A series of nanobody variants against a bacterial plasmid stabilization protein

Our target is a bacterial plasmid stabilization protein: MNNTTHYENVNFLRELAENLPRIMPSDNATRNAELLQRLANEELAQAEYEERVRAKVAIARADSRPGITTEQLRQQLQNRYQALRDDV

Our starting binder is this nanobody, numbered sequentially along its chain: EVQLVESGGGLVQPGRSLTLSCAASGFTFSIYYMGWYRQAPGKQRELVAAIINEVTLMADSVKGRFTISRDNAKNSIYLQMNSLRPEDTALYYCAKAERFRLEAFVNGDMDYWGQGTQVTVSS

Computed backbone of the complex, before any changes:
């Protein structure tokens, strides 16, 4: 789900929560509005998490070091493997 | 494409129970703005129950008697109807909104509808 869809969901859920006592008056309207607001906050948190992930990926892709994460990871594993093999 | 297929309606005596099913296809069950609506002859269509992800909403006229639920593995929502009354007689529809619009949910101007399943409660 892209960020536009997440933010559209947030806006809908918040708008529904704000209008629920008027639209569906019931003994549970306040409780249901609170639950909808919580769901909207969870959706917003997911959108922000996905933005942070995309930003980290973009930084990694912009890094022009040869074998950036792959060679660095490979070297770290190789060093660890040799340390284990040489351990007396 | 979105498809909704209701089943489980019938003729029952007052006080009995029915379970309606709505099998859905053509979309991913991530956030579900779905509901059950009903329309009795000569009356306006009305919201009976809605499910928005894990949040369930029930109309006051059916609160305590009806329960809405979801089964993501079967892509289905259900309406358990207990203690049925003659005034529950109606054509029951499953519906879904495609766009995030308050009026679509509130006024029953949903984007996708099933064919409806008839519930008749009579002696």
């Amino acid at each position: 789900m892209n960020n536009t869809t997440h933010y559209e969901n947030v806006n809908f859920l918040r708008e529904l929560a704000e209008n629920l006592p008027r639209i569906m008056p019931s003994d549970n309207a306040t409780r249901n509005a609170e639950l909808l607001q919580r769901l909207a906050n969870e959706e917003l948190a997911q959108a922000e998490y996905e933005e942070r992930v995309r930003a980290k990926v973009a930084i990694a892709r912009a890094d022009s070091r040869p074998g950036i994460t792959t060679e660095q990871l490979r070297q770290q594993l190789q060093n660890r493997y040799q340390a284990l093999r040489d351990d007396v | 494409e979105v498809q909704l297929v209701e089943s489980g309606g019938g003729l029952v005596q007052p006080g009995r129970s029915l379970t309606l099913s709505c099998a859905a296809s053509g979309f991913t069950f991530s956030i579900y703005y779905m509901g059950w609506y009903r329309q009795a002859p000569g009356k306006q269509r009305e919201l009976v129950a809605a499910i928005i992800n894990e949040v369930t909403l029930m109309a006051d006229s059916v609160k305590g008697r009806f329960t809405i639920s979801r089964d993501n593995a079967k892509n289905s929502i259900y309406l358990q109807m207990n203690s049925l009354r003659p005034e529950d007689t109606a054509l029951y529809y499953c519906a879904k909104a495609e766009r995030f619009r308050l009026e679509a949910f509130v006024n029953g101007d949903m984007d996708y509808w099933g064919q409806g399943t008839q519930v008749t409660v009579s002696s």

Every structure and binding outcome here is a prediction from a modeled interface, not a measurement.

We begin with I52F+T56N, in the binder's CDR2. Ile52 grazes target Leu13, Leu16, Leu36 and Leu39, and Thr56 just reaches target Asn32. Swapped into the starting design, the pair leaves predicted binding about the same. Phe52 rests against target Phe12, Leu16 and Leu36, Asn56 stays marginal, and binder Arg99 gains a salt bridge to target Glu8. The added contacts bring no evident benefit, so the start remains the current lead.

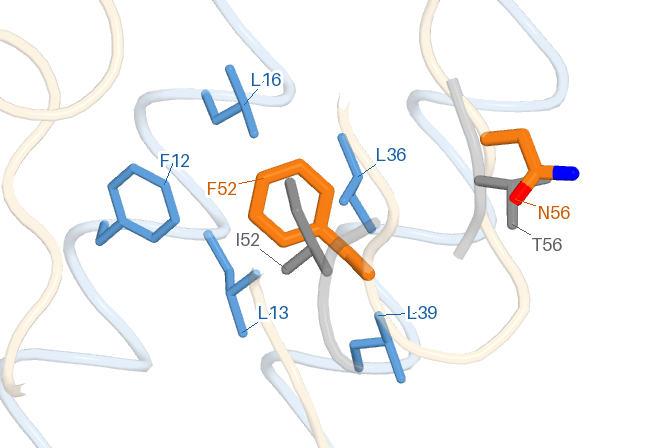
I52F+T56N near target Phe12, Leu16 and Leu36, with old side chains gray, new ones orange and target residues blue. Only one of the repeated predictions is pictured each time, with dashes for its possible hydrogen bonds; the text goes by what most predictions agree on, which may be fewer bonds.

Now take Ile52 alone, beside those same target leucines. Introduce I52W and what you get is a predicted decline in binding. The model cannot place this variant reliably, but tryptophan may be too bulky here.

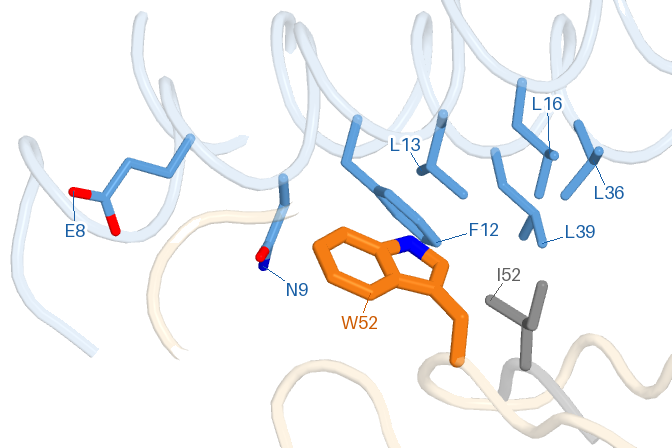
I52W with target Phe12, Leu13, Leu16, Leu36 and Leu39.

The next step, I52L+L57V, changes the lightly engaged Ile52 along with Leu57, which lies against target Leu20, Met24 and Asn32. If both are engineered in, the target is expected to find the binder a looser partner. The new contacts are uncertain, though valine may fall short of that largely hydrophobic patch.

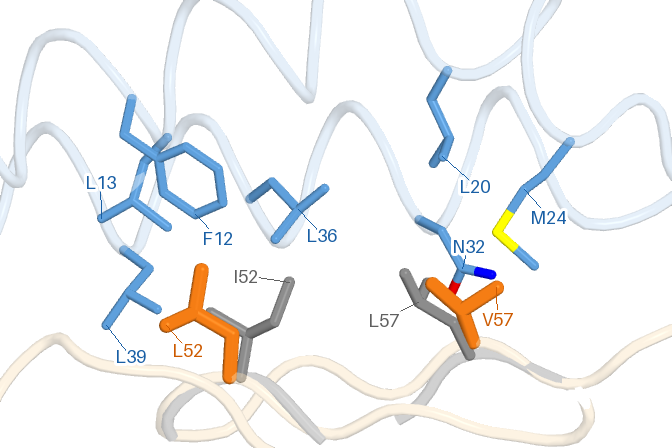
I52L+L57V laid onto the earlier pose, with target Leu20, Met24, Asn32 and Leu36.

In CDR3, F105N replaces a ring that leans on target Leu16. Within the binder, this change decreases predicted affinity. No dependable structure emerges, but a small polar amide is probably poor cover for a leucine.

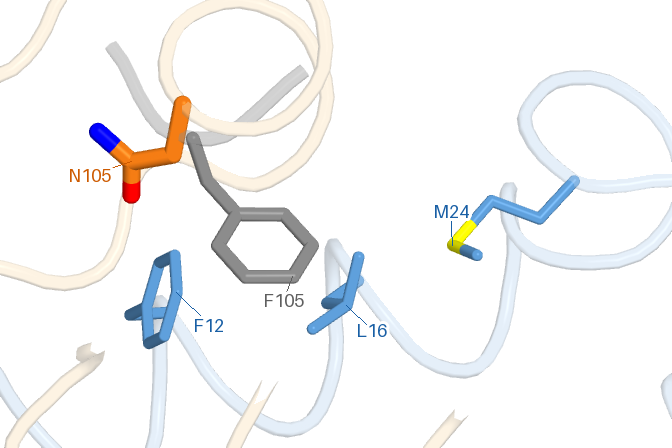
F105N laid onto the earlier pose, with target Phe12, Leu16 and Met24.

L102I+F105H changes that ring together with Leu102, which touches target Glu15, Leu16, Asn19 and Ile23. This mutant is predicted to bind less avidly than the current lead. Its geometry is unresolved, and either isoleucine's branching or histidine's polarity could be responsible.

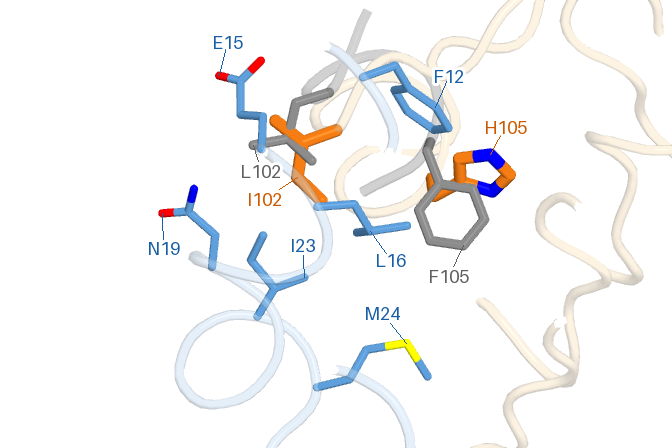
L102I+F105H laid onto the earlier pose, with target Glu15, Leu16, Asn19 and Ile23.

Back in CDR2, L57V+A59L alters two neighbors of target Met24: Leu57 presses on it, while Ala59 hardly reaches it. When introduced, the pair impairs modeled binding. We have no trustworthy contacts. Both variants carrying L57V fare worse, which casts suspicion on it without isolating it.

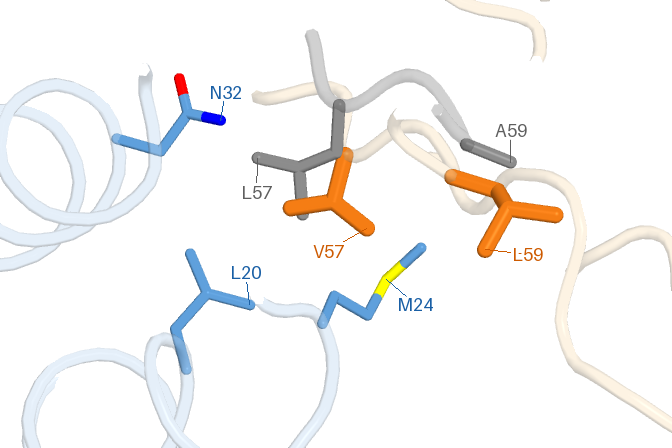
L57V+A59L with target Leu20, Met24 and Asn32.

R101S shortens a CDR3 arginine that only brushes target Phe12. Swapped into the current lead, it makes little difference to predicted binding and is not kept. Serine brushes the same ring, suggesting that arginine's length and charge contribute little.

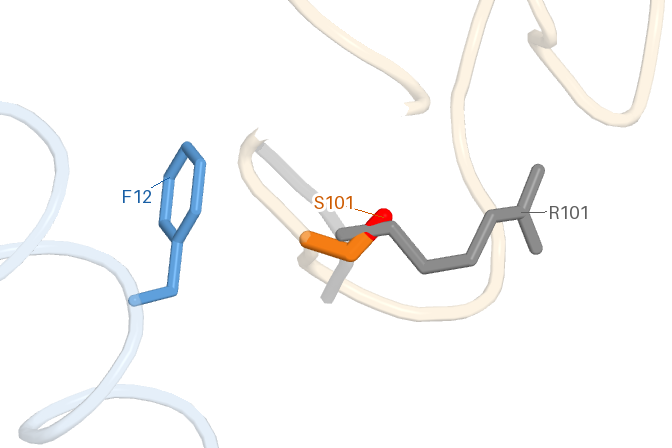
R101S with target Phe12.

Binder Val55, in CDR2, nestles against target Leu35 and Leu36. Introduce V55Y and you get a drop in computed binding. Where the tyrosine goes is unclear, but this helical surface may suit a compact hydrophobic group better.

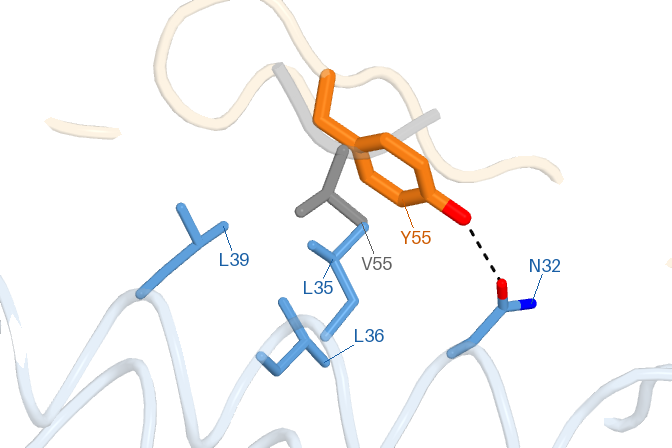
V55Y with target Asn32, Leu35, Leu36 and Leu39.

Next comes Y33R+L102Y. Tyr33, in CDR1, sits on target Phe12, and Leu102 lies along the target helix from Glu15 to Ile23. With both engineered in, the target is predicted to find a looser partner. Lacking a reliable structure, we can only suspect the charge beside a phenyl ring, crowding at binder position 102, or both.

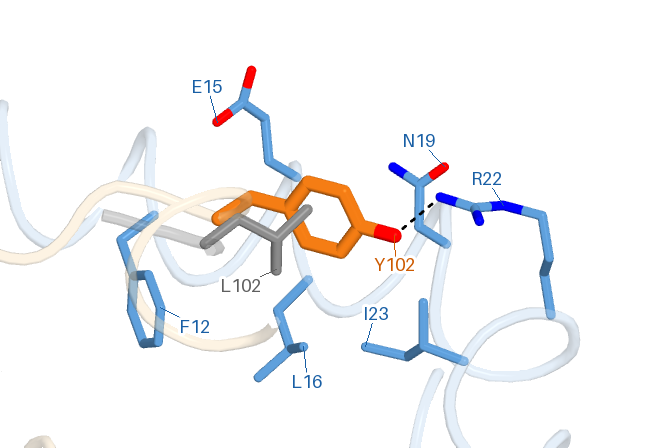
L102Y with target Glu15, Leu16, Asn19 and Ile23.

I31F+R99Y puts rings in place of CDR1's Ile31, which contacts target Asn9 and Glu43, and CDR3's Arg99, which has no consistent partner in the current lead. Within the binder, these mutations leave predicted affinity essentially unchanged, and neither is kept. Phe31 stays on target Asn9 and trades Glu43 for Leu13, perhaps an even exchange, while Tyr99 makes no lasting contact.

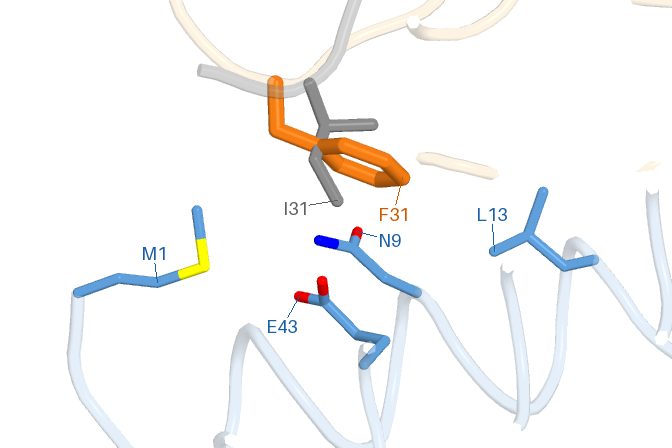
I31F with target Asn9, Leu13 and Glu43.

I31V+V106Y trims that same isoleucine and enlarges CDR3's Val106, which contacts target Ile23. This mutant is expected to bind less avidly. The model settles on no clear arrangement, so lost reach and excess bulk both remain plausible. Our current lead is still the starting design.

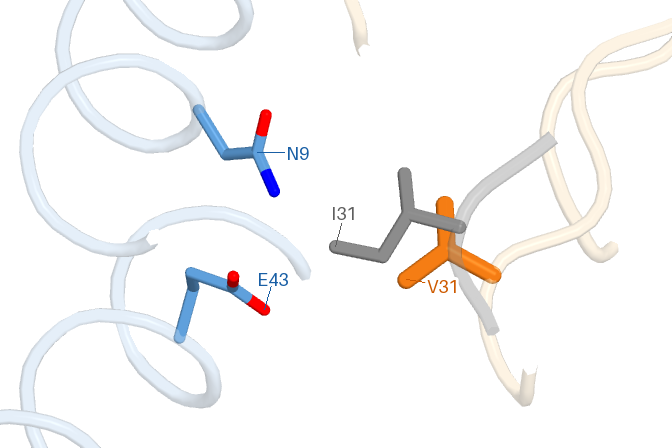
I31V with target Asn9 and Glu43.

Now consider F29N+A59V. Phe29, in CDR1, has no regular contact with the target, and Ala59 only skims target Met24. When introduced, the pair improves predicted binding and becomes the current lead. Asn29 hydrogen-bonds to target Asn9 and touches Met1. Nearby, binder Ser30 gains a hydrogen bond to target Glu43, and Ile31 reaches target Leu13. Val59 remains marginal, so the polar pairing in CDR1 is a tempting explanation, but this step does not separate the two mutations.

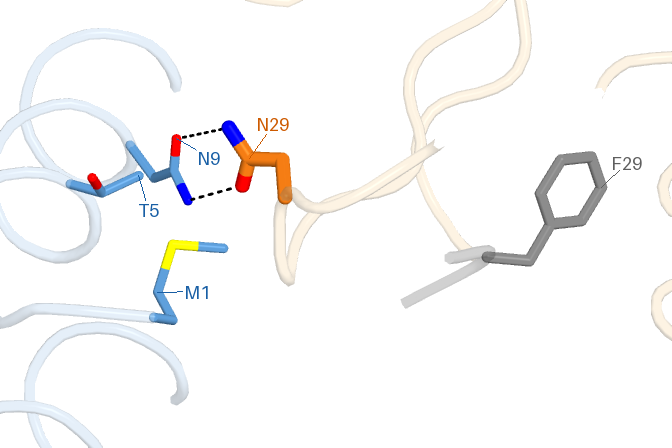
F29N, with the old binder laid onto the new pose, near target Met1, Thr5 and Asn9.

On that background, F100Y adds a hydroxyl to a CDR3 ring lying against target Asn9 and Phe12. Swapped in, it boosts modeled binding, and we carry it forward. Tyr100 touches the same two residues, so the contacts do not explain the gain. A ring with a polar tip may simply suit this partly polar spot.

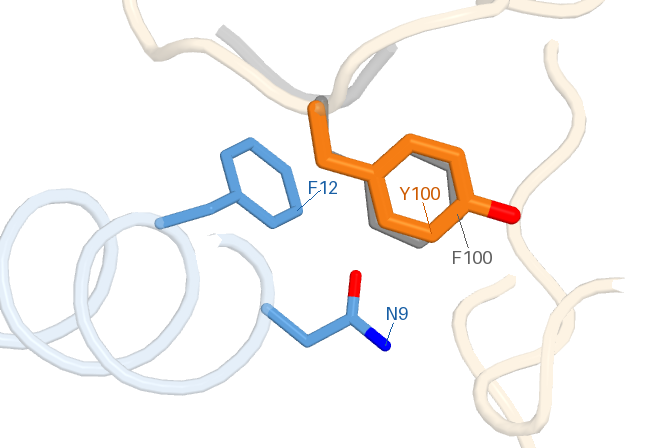
F100Y with target Asn9 and Phe12.

Y33L+R101Y changes two binder residues around target Phe12: Tyr33 rests on it, and Arg101 grazes it. Introduce both and you get a predicted improvement in binding, giving us a new current lead. Leu33 keeps the Phe12 contact, while Tyr101 lightly touches target Glu8 and Phe12. Elsewhere, binder Val59 settles onto target Met24, Lys63 meets target Ser26, Phe105 shifts from target Met24 to Phe12, and Asn29 leaves target Met1. The binder may be seating itself more snugly, though we cannot credit either mutation alone.

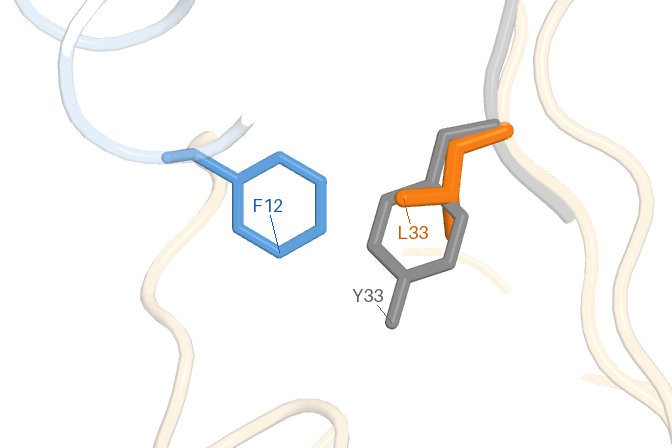
Y33L with target Phe12.

Y100V replaces the ring that covers target Asn9 and Phe12. If it is engineered in, the target is expected to find the binder a looser partner. Valine still touches both residues, but binder Val59 loses its hold on target Met24, as does Lys63 on target Ser26. Perhaps a broad ring at position 100 helps steady the wider interface.

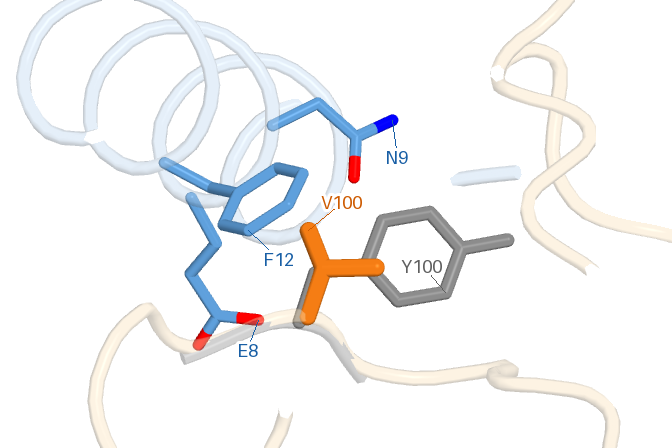
Y100V with target Glu8, Asn9 and Phe12.

N29F+M58Y replaces Asn29, hydrogen-bonded to target Asn9, and CDR2's Met58, which scarcely meets target Met24. Within the binder, the pair sharply decreases predicted affinity. Phe29 touches target Met1, but its side chain cannot make the hydrogen bond. Binder Ile52 also slips from target Phe12, and Val59 from target Met24. This fits a useful role for Asn29, although Tyr58 may share the blame.

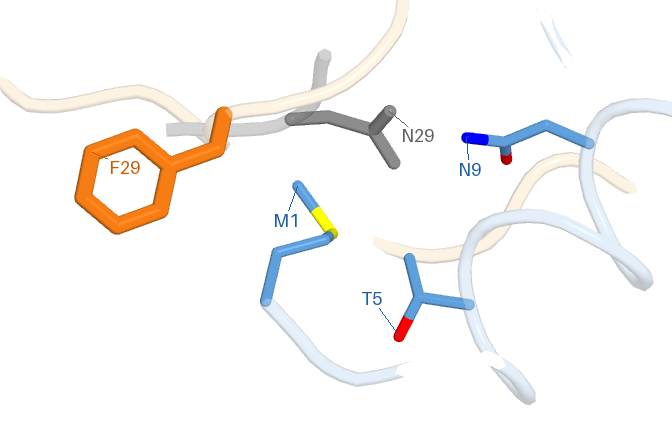
N29F with target Met1, Thr5 and Asn9.

V59Y enlarges the CDR2 valine that now rests on target Met24. This mutant is predicted to bind about as well as the current lead, and valine stays. Tyrosine keeps the methionine contact, while binder Ile52 eases off target Phe12. There seems to be room beside this target loop, but little reward for filling it.

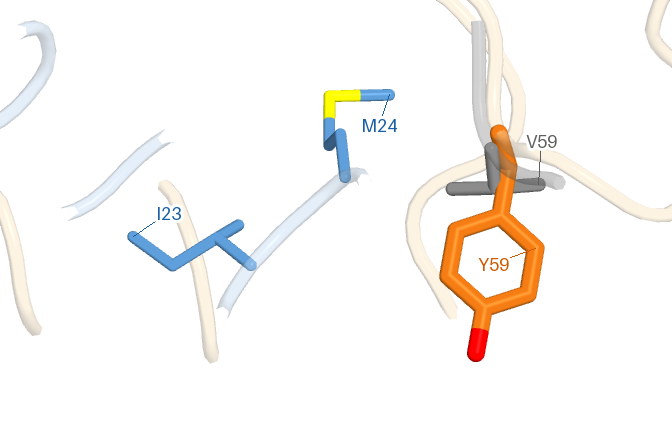
V59Y with target Ile23 and Met24.

The best design of the series therefore carries F29N+Y33L+A59V+F100Y+R101Y. It is predicted to bind far better than the start, with a confidently modeled interface.

Here is its sequence: EVQLVESGGGLVQPGRSLTLSCAASGFTNSIYLMGWYRQAPGKQRELVAAIINEVTLMVDSVKGRFTISRDNAKNSIYLQMNSLRPEDTALYYCAKAERYYLEAFVNGDMDYWGQGTQVTVSS

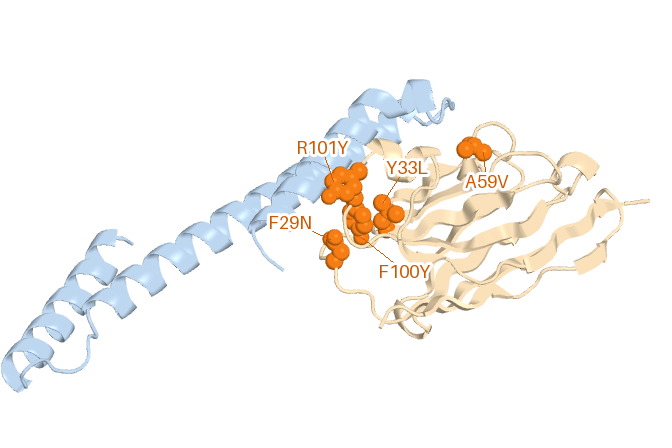
The whole final complex, with the target pale blue, the binder pale orange and the side chains that differ from the start as orange spheres.

So what does this target want? The predictions favor well-fitted hydrophobic cover for its helices. Binder Leu33, Ile52, Tyr100 and Phe105 gather around target Phe12, with tyrosine the best residue tried at 100. Binder Leu102, Phe105 and Val106 cover target Leu16 and Ile23, Val55 meets target Leu35 and Leu36, and Leu47, Leu57 and Val59 surround target Met24.

Around that core, the favored design supplies polar partners: binder Asn29 and Ser30 for target Asn9, Ser30 also for target Glu43, and Arg99 and Lys63 for target Glu8 and Asp27, respectively.

The predictions argue against tryptophan at binder position 52, tyrosine at 55, valine at 100 and asparagine at 105. Less firmly, since those mutations come in pairs, they discourage shortening Leu57 or replacing Leu102 or Asn29. Positions 59 and 101 appear more forgiving.